The starting design is a nanobody (VHH) that sits against a helix and a neighboring strand of a bacterial sulfurtransferase of the TusA family. All structures and binding effects described here are computed predictions, not experimental results.

Target sequence: MDYSLDITSEVCPLTFVKTKLLLQRMSPGQVAEVRLKGAEPLENVPRSVREHGHKVLSLEPEDPAKGKQSVHRLLIRKQ

Starting nanobody sequence: EVQLVESGGGVVQPGGSLRLSCAASGFTIVGPILYWYRQAAGIERELIAAISDAGKTYYVDSVKGRFTISRDNSENTMYLQMNSLRAEDTGLYYCARAVLVGRGPYQTFEDIWGQGTLVTVSS

Predicted complex (target, then binder):
């Protein structure tokens, strides 16, 4: 991927606001990996990414044994 | 040199209003994410409001409807209008900016904040 961002220590709305600013720096077709955790960011950040017209390629836990409690890796393609 | 300087803090009665200013130097306030934290004694600092690079505003529930964040590009200054103040709003208020730095895969946010301005809400 072309970019990485760690927002695991952020709270909404900064989780989404920082992700959006990263996407604005990107060119169409580039891919970013965003690391996030917590029920609210896991729901809100991917939804906001799609609402802004970008493609969510995947959202996967870093530790599958922990499920929703894990940090997740979100892959986004800038459209 | 990049600086943020808060002003406008003071002592106010419950129900009162204050307007905080955050004067920026060394950068323009168009582009970065701008936001306000507050910190009461013995409590972790709390994000209260943010304004995006595009000018959209965001608020936490505890201040929504009472506080308004704004910026004036001609004055290179961000503001926080605080109405209907309550005792729990007492604390040190910091303005901050976050800007994306680096190139290629090593992008990170550089957060800079000011010294803070004290708001005391008491009867």
């Amino acid at each position: 991927m072309d970019y990485s961002l760690d927002i695991t220590s952020e709270v909404c709305p900064l989780t989404f606001v920082k992700t959006k600013l990263l996407l604005q720096r990107m060119s169409p077709g580039q891919v970013a990996e965003v690391r996030l955790k917590g029920a609210e960011p896991l729901e809100n950040v991917p939804r906001s990414v799609r609402e802004h017209g970008h493609k969510v390629l995947s959202l996967e836990p870093e530790d599958p044994a922990k499920g929703k409690q894990s940090v997740h890796r979100l892959l986004i393609r800038k459209q | 040199e990049v600086q943020l300087v808060e002003s406008g803090g003071g002592v106010v009665q419950p129900g009162g209003s204050l307007r905080l200013s955050c004067a920026a130097s060394g950068f323009t306030i168009v582009g970065p994410i701008l936001y306000w934290y507050r910190q009461a004694a013995g409590i972790e600092r709390e994000l209260i409001a943010a304004i995006s690079d595009a000018g959209k505003t965001y608020y936490v529930d505890s201040v929504k409807g009472r506080f308004t964040i704004s910026r004036d590009n001609s004055e290179n200054t961000m503001y926080l209008q605080m109405n209907s103040l309550r005792a729990e709003d007492t604390g040190l208020y910091y303005c901050a900016r976050a800007v994306l730095v680096g190139r290629g895969p090593y992008q990170t946010f550089e957060d800079i904040w000011g010294q803070g301005t004290l708001v005391t809400v008491s009867s």

Residues are numbered sequentially along each chain, not by an antibody scheme. In the binder's CDR1 loop, I33 rests on target V17, K18 and L21, and Y35 on target L14. Framework residue L47 covers target V11, P13 and L14. In CDR2, D53 lies against target L21, and Y58 against target P13, F16 and V17.

In CDR3, L100 and Q107 meet target L22 and hydrogen-bond to target R25, while the backbone of P105 bonds to target S4. Binder F109 nestles among target L5, K18 and L21, and binder D111 forms a salt bridge with that lysine. This design serves as the current lead until a variant outranks it.

## S52R

What happens when S52R puts an arginine into CDR2?

The variant is predicted to bind worse and is set aside. The serine only grazes target V17, and the arginine variant has no reliable modelled placement. A long, positive side chain may be unwelcome so near target K20.

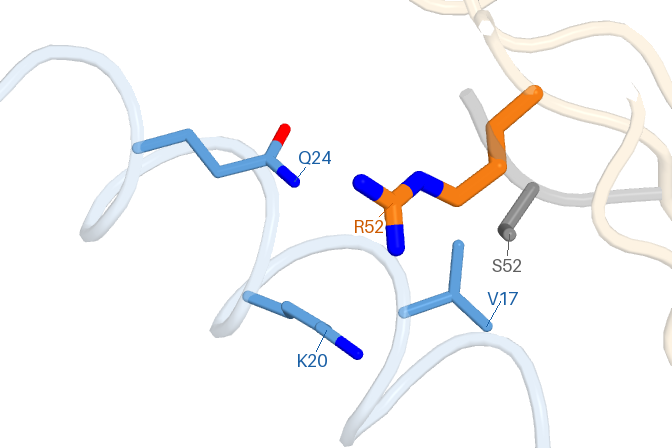
S52R is shown near target V17, K20 and Q24, with the old side chain gray, the new one orange and target residues blue. Each close-up shows one of several predicted models, with close polar atoms joined by dashes; the text counts only contacts that most of the models share.

## A98D

How does A98D, at the base of CDR3, affect binding?

It is computed to be unfavorable, so the current lead stays. The alanine lightly touches target K18. Aspartate could in principle pair with that lysine, but no dependable complex emerges. Possibly it crowds a site where binder D111 already supplies the opposite charge.

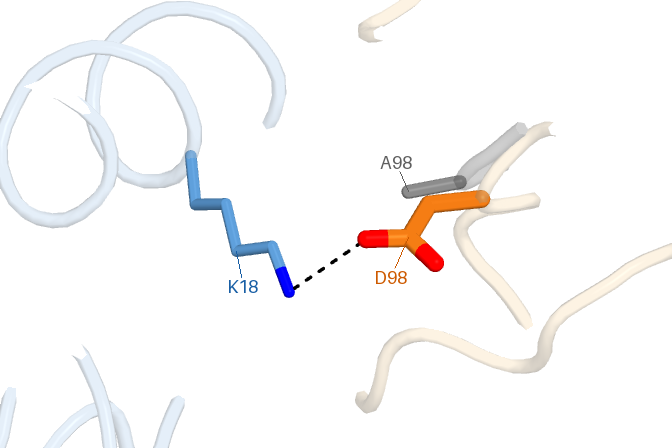
A98D is shown beside target K18.

## A54D

What does A54D do in CDR2?

This variant is predicted to bind better and becomes the current lead. Where alanine scarcely reached target K20, aspartate forms a salt bridge. Neighboring binder D53 also pairs with K20 and hydrogen-bonds to target Q24. These polar gains seem to outweigh the packing lost by binder I33, D53 and Y58 on target K18, L21 and F16, respectively.

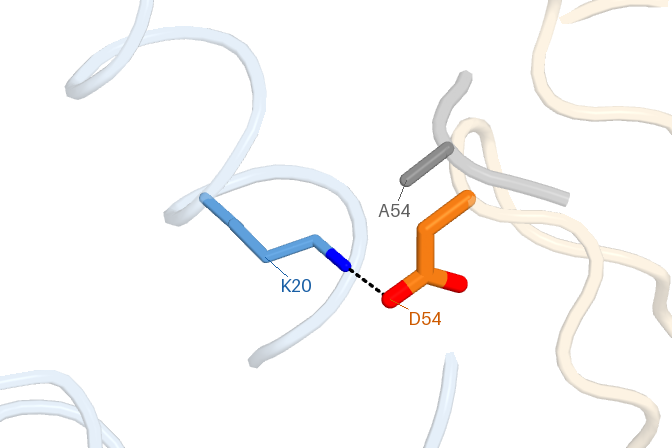
A54D is shown with target K20.

## Y106A and D111S

How do the CDR3 substitutions Y106A and D111S fare together?

The pair is predicted to bind far more weakly and is dropped. Binder Y106 only brushes target S4, whereas D111 pairs with target K18, despite lying near the like-charged target E10. The variant's placement is uncertain. Losing the salt bridge is a plausible cause, but neither substitution is tested alone.

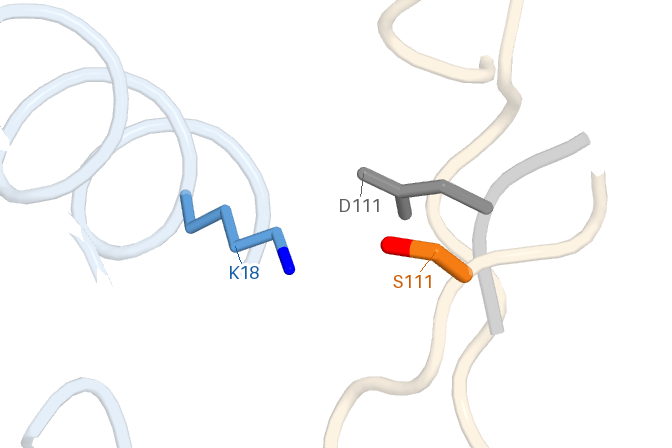
D111S is shown beside target K18.

## G104P

What follows when G104P places a proline in CDR3?

Binding is predicted to be worse, and the current lead keeps its glycine. Proline packs against target Y3, which glycine hardly touched. Elsewhere, binder D53 loses its bonds to target K20 and Q24, and binder L100 leaves target L21. In this sequence context, those losses may outweigh the local gain.

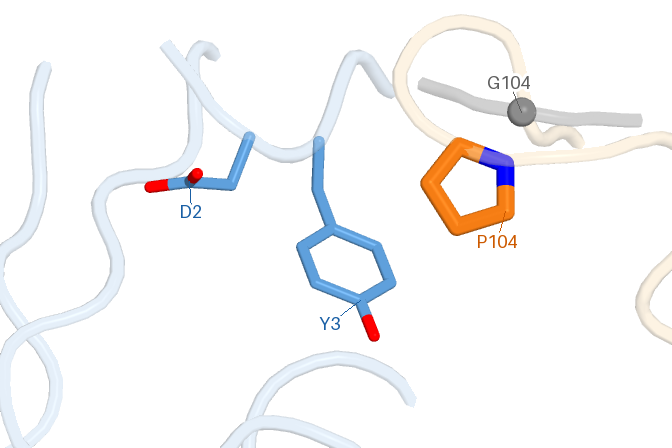
G104P is shown with target D2 and Y3.

## L100P and Q107Y

What is the effect of combining L100P and Q107Y in CDR3?

The combination is computed to be highly unfavorable and is not kept. In the current lead, L100 lies on target L21, L22 and R25, and Q107 on target Y3 and L22. Both hydrogen-bond to R25, L100 through its backbone. The variant yields no trustworthy arrangement. Proline could distort the backbone and tyrosine could crowd the site, but their effects cannot be separated.

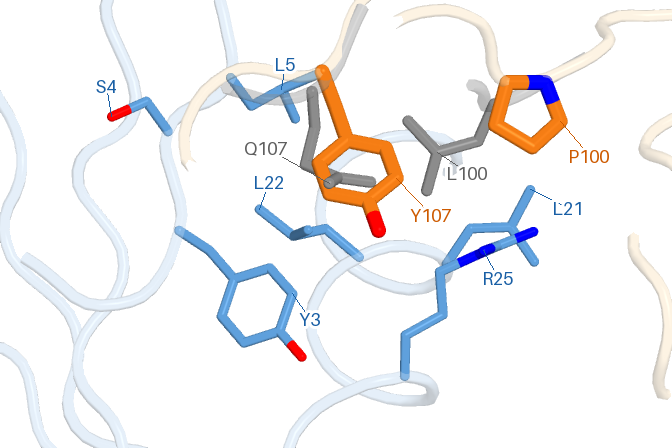
L100P and Q107Y are shown among target Y3, S4, L21, L22 and R25.

## D54R

How does D54R, a charge reversal in CDR2, compare with the current lead?

It is predicted to bind more weakly, so aspartate stays. The salt bridge to target K20 disappears, leaving arginine in only glancing contact with target Q24. Like the comparison with alanine, this suggests that negative charge is what makes position 54 useful.

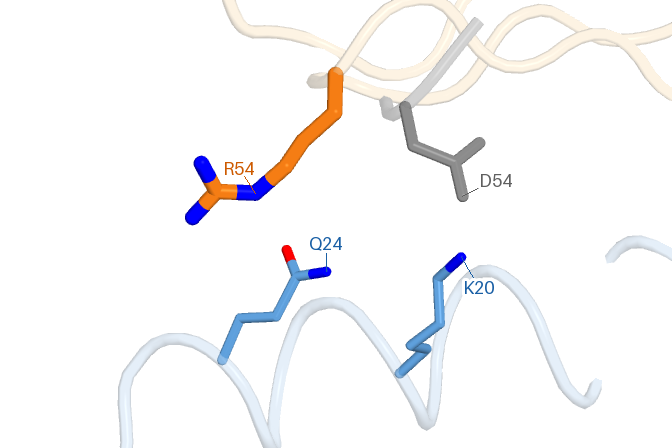
D54R is shown near target K20 and Q24.

## D54Y and Q107W

What comes of adding aromatic rings with D54Y in CDR2 and Q107W in CDR3?

The variant is predicted to bind much worse and is discarded. It cannot be placed reliably on the target. Tyrosine lacks the charge that paired with target K20, while tryptophan may be too bulky for glutamine's place by target Y3, L22 and R25. Either or both could be responsible.

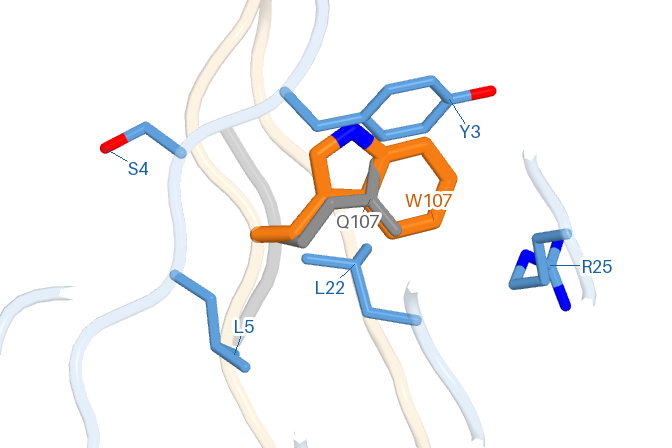
Q107W is shown among target Y3, S4, L5, L22 and R25.

## D53N

What happens when D53N turns a CDR2 acid into an amide?

Tighter binding is predicted, and the variant becomes the current lead, carrying A54D with it. Asparagine gives up the salt bridge to target K20, but keeps the hydrogen bond to target Q24 and settles against target L21. A neutral amide probably suits that leucine better than a charge does.

Binder I33 also regains target K18, and binder Y58 hydrogen-bonds to K20. In exchange, binder L100 loses L21, and binder Q107 its bond to target R25.

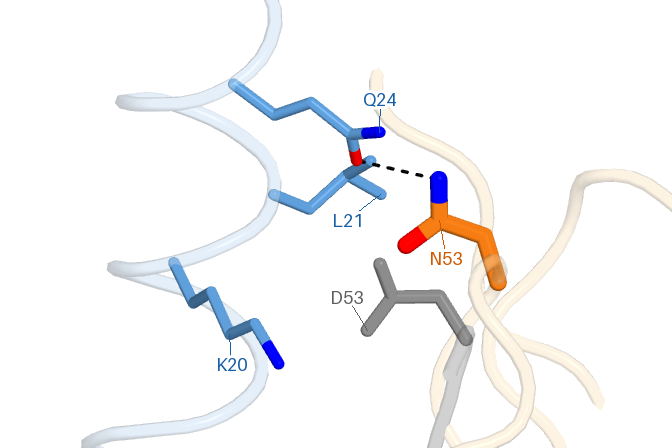
D53N is shown with target K20, L21 and Q24.

## P105S and Q107F

How does the design respond to P105S with Q107F in CDR3?

These substitutions are computed to be unfavorable together, and neither is retained. Both positions keep their backbone hydrogen bonds to target S4, and phenylalanine lies on target Y3 and L22 as glutamine did. The contacts do not explain the decline.

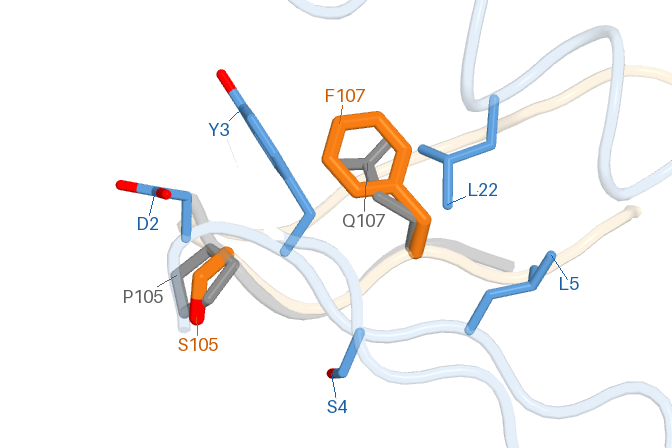
P105S and Q107F are shown with target D2, Y3, S4, L5 and L22.

## I33E

What does I33E do in CDR1?

The variant is predicted to bind far more weakly, so isoleucine remains. It spans target V17, K18 and L21, whereas glutamate keeps V17 and L21 but neither packs nor pairs with K18. Binder N53 also loses L21, and binder Y58 its bond to target K20.

Binder Y37 gains target L14 and binder Q107 bonds to target R25 again, without rescuing the result. The likely cost is an unpaired charge on a hydrophobic patch.

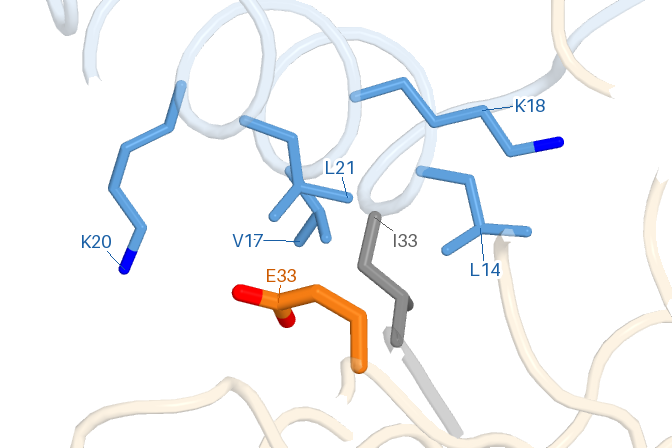
I33E is shown against target L14, V17, K18, K20 and L21.

## F109Y

What is the effect of F109Y, which adds a hydroxyl to a CDR3 ring?

It is computed to be strongly unfavorable, and phenylalanine is retained. The original ring fits among target L5, K18 and L21, while the tyrosine variant has no convincing bound structure. This largely nonpolar site may offer the hydroxyl neither room nor a hydrogen-bond partner.

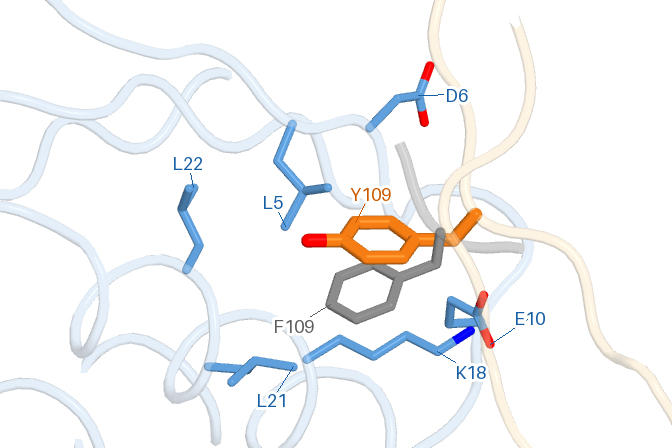
F109Y is laid onto the earlier design's pose, near target L5, D6, E10, K18, L21 and L22.

## A50L

How does A50L, a larger side chain in CDR2, fare?

This variant is predicted to bind worse and is left behind. Alanine just reaches target L14, while leucine presses on target P13, L14 and V17. However, binder Y58 loses its hydrogen bond to target K20, so the added bulk may disturb the neighboring fit.

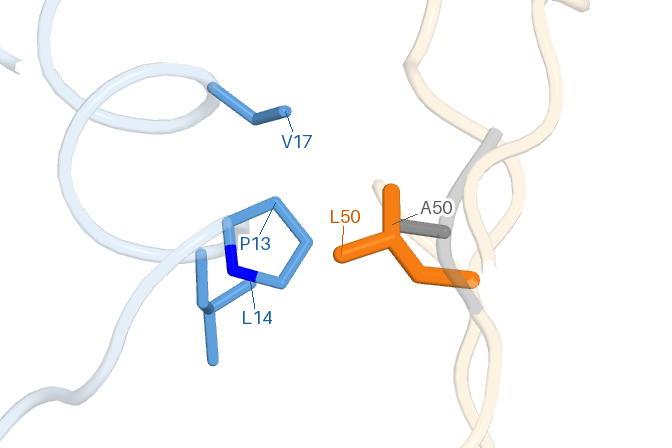
A50L is shown with target P13, L14 and V17.

## P105V and F109E

What results from pairing P105V with F109E in CDR3?

Much weaker binding is predicted, leaving the current lead unchanged. No clear binding arrangement is found. Glutamate replaces the ring that lay on target L5, K18 and L21, a likely problem given the F109Y result. Valine could also unsettle the backbone pairing with target S4.

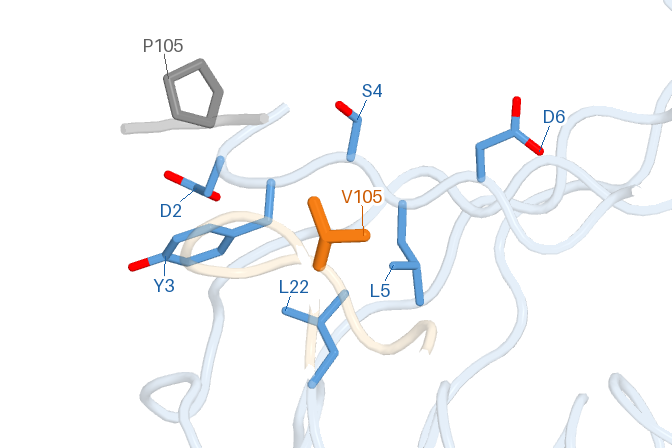
P105V is laid onto the earlier design's pose, near target Y3, S4, L5 and L22.

## S52D and G104P

What happens when S52D in CDR2 accompanies G104P in CDR3?

The variant is predicted to bind more tightly, and both substitutions enter the current lead. Serine only skimmed target V17 and K20, whereas aspartate forms a salt bridge with K20. Binder P104 and P105 now both rest on target Y3, though binder L100 stops packing against target R25.

G104P alone was unfavorable in an earlier lead, making the salt bridge a plausible source of the gain. Still, S52D is not isolated, and proline may behave differently now that position 53 is asparagine.

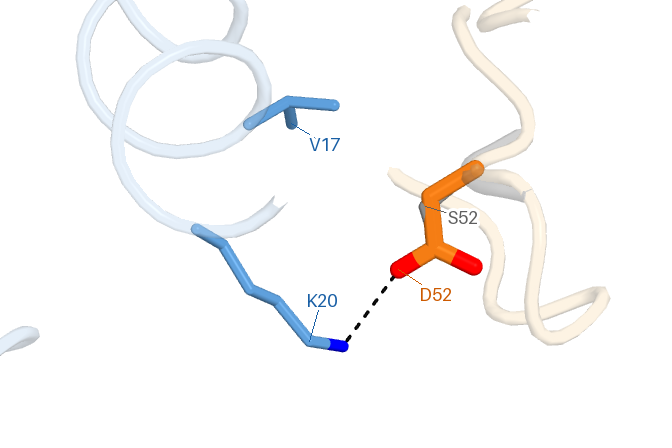
S52D is shown beside target V17 and K20.

## P105I

How does P105I in CDR3 affect the design?

It is computed to be unfavorable, so proline stays. Proline lies on target Y3 and bonds through its backbone to target S4. Isoleucine trades these contacts for packing on target M1, while binder L100 returns to target R25. Proline's ring probably helps hold the loop alongside the target strand.

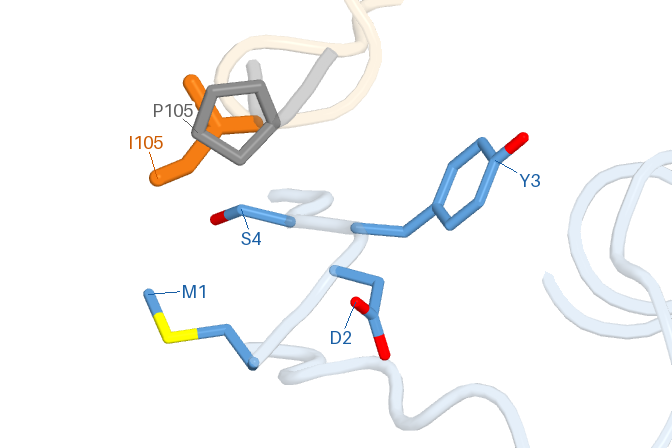
P105I is shown with target M1, D2, Y3 and S4.

## D54S and F109Y

What comes of D54S in CDR2 together with F109Y in CDR3?

The pair is predicted to bind far worse and is not adopted. Its position on the target is unresolved. Serine cannot replace aspartate's salt bridge to target K20, and tyrosine alters the ring facing target L5, K18 and L21. F109Y was very costly alone and could account for this result, so serine's share is unknown.

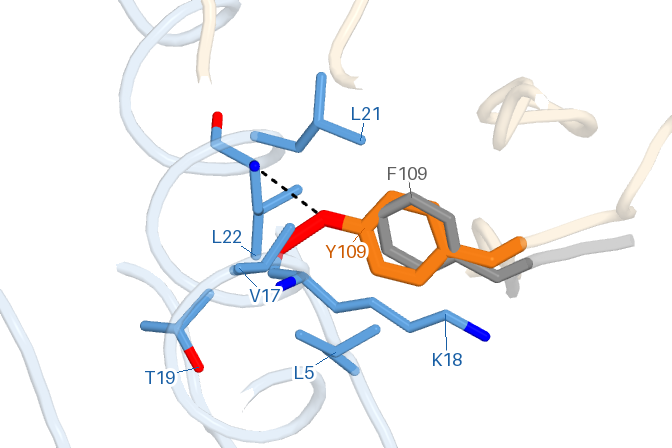
F109Y is shown among target L5, V17, K18, T19, L21 and L22.

## The best design and what the target wants

The best design carries S52D, D53N, A54D and G104P. It is predicted to bind far better than the start, with a confidently modelled interface.

Its sequence is: EVQLVESGGGVVQPGGSLRLSCAASGFTIVGPILYWYRQAAGIERELIAAIDNDGKTYYVDSVKGRFTISRDNSENTMYLQMNSLRAEDTGLYYCARAVLVGRPPYQTFEDIWGQGTLVTVSS

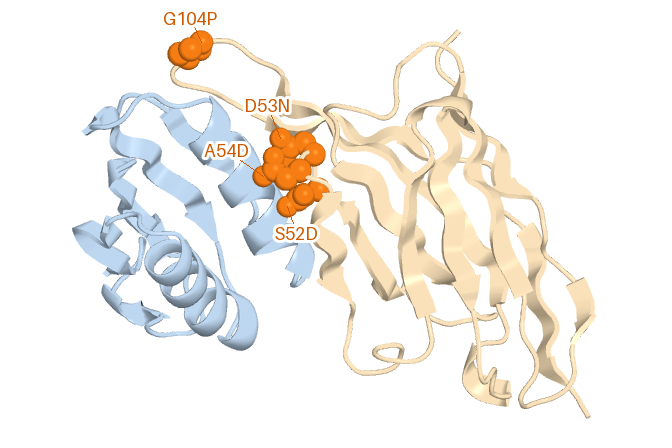
The final complex is shown with the target pale blue, the binder pale orange and side chains that differ from the start as orange spheres.

The predictions favor a hydrophobic center on the target helix. Binder I33 and F109 cover the area around target K18 and L21, and appear to need a nonpolar side chain and a plain aromatic ring, respectively. Binder Y35, L47 and Y58, which were not varied, extend the packing over target P13, L14 and V17.

Around that center, they favor aspartates at binder positions 52 and 54 facing target K20, with a neutral amide at 53 bonding to target Q24. They are also consistent with keeping binder D111 opposite target K18. Along the target strand, binder P105 and Q107 supply backbone bonds to S4 and packing on Y3, with binder L100 nearby on target L22. Binder P104 adds packing, but is supported only in combination.

The predictions argue against arginine near target K20, an acid at binder position 33 or 98, extra bulk at 50, replacing the proline at 105, and even an added hydroxyl at 109.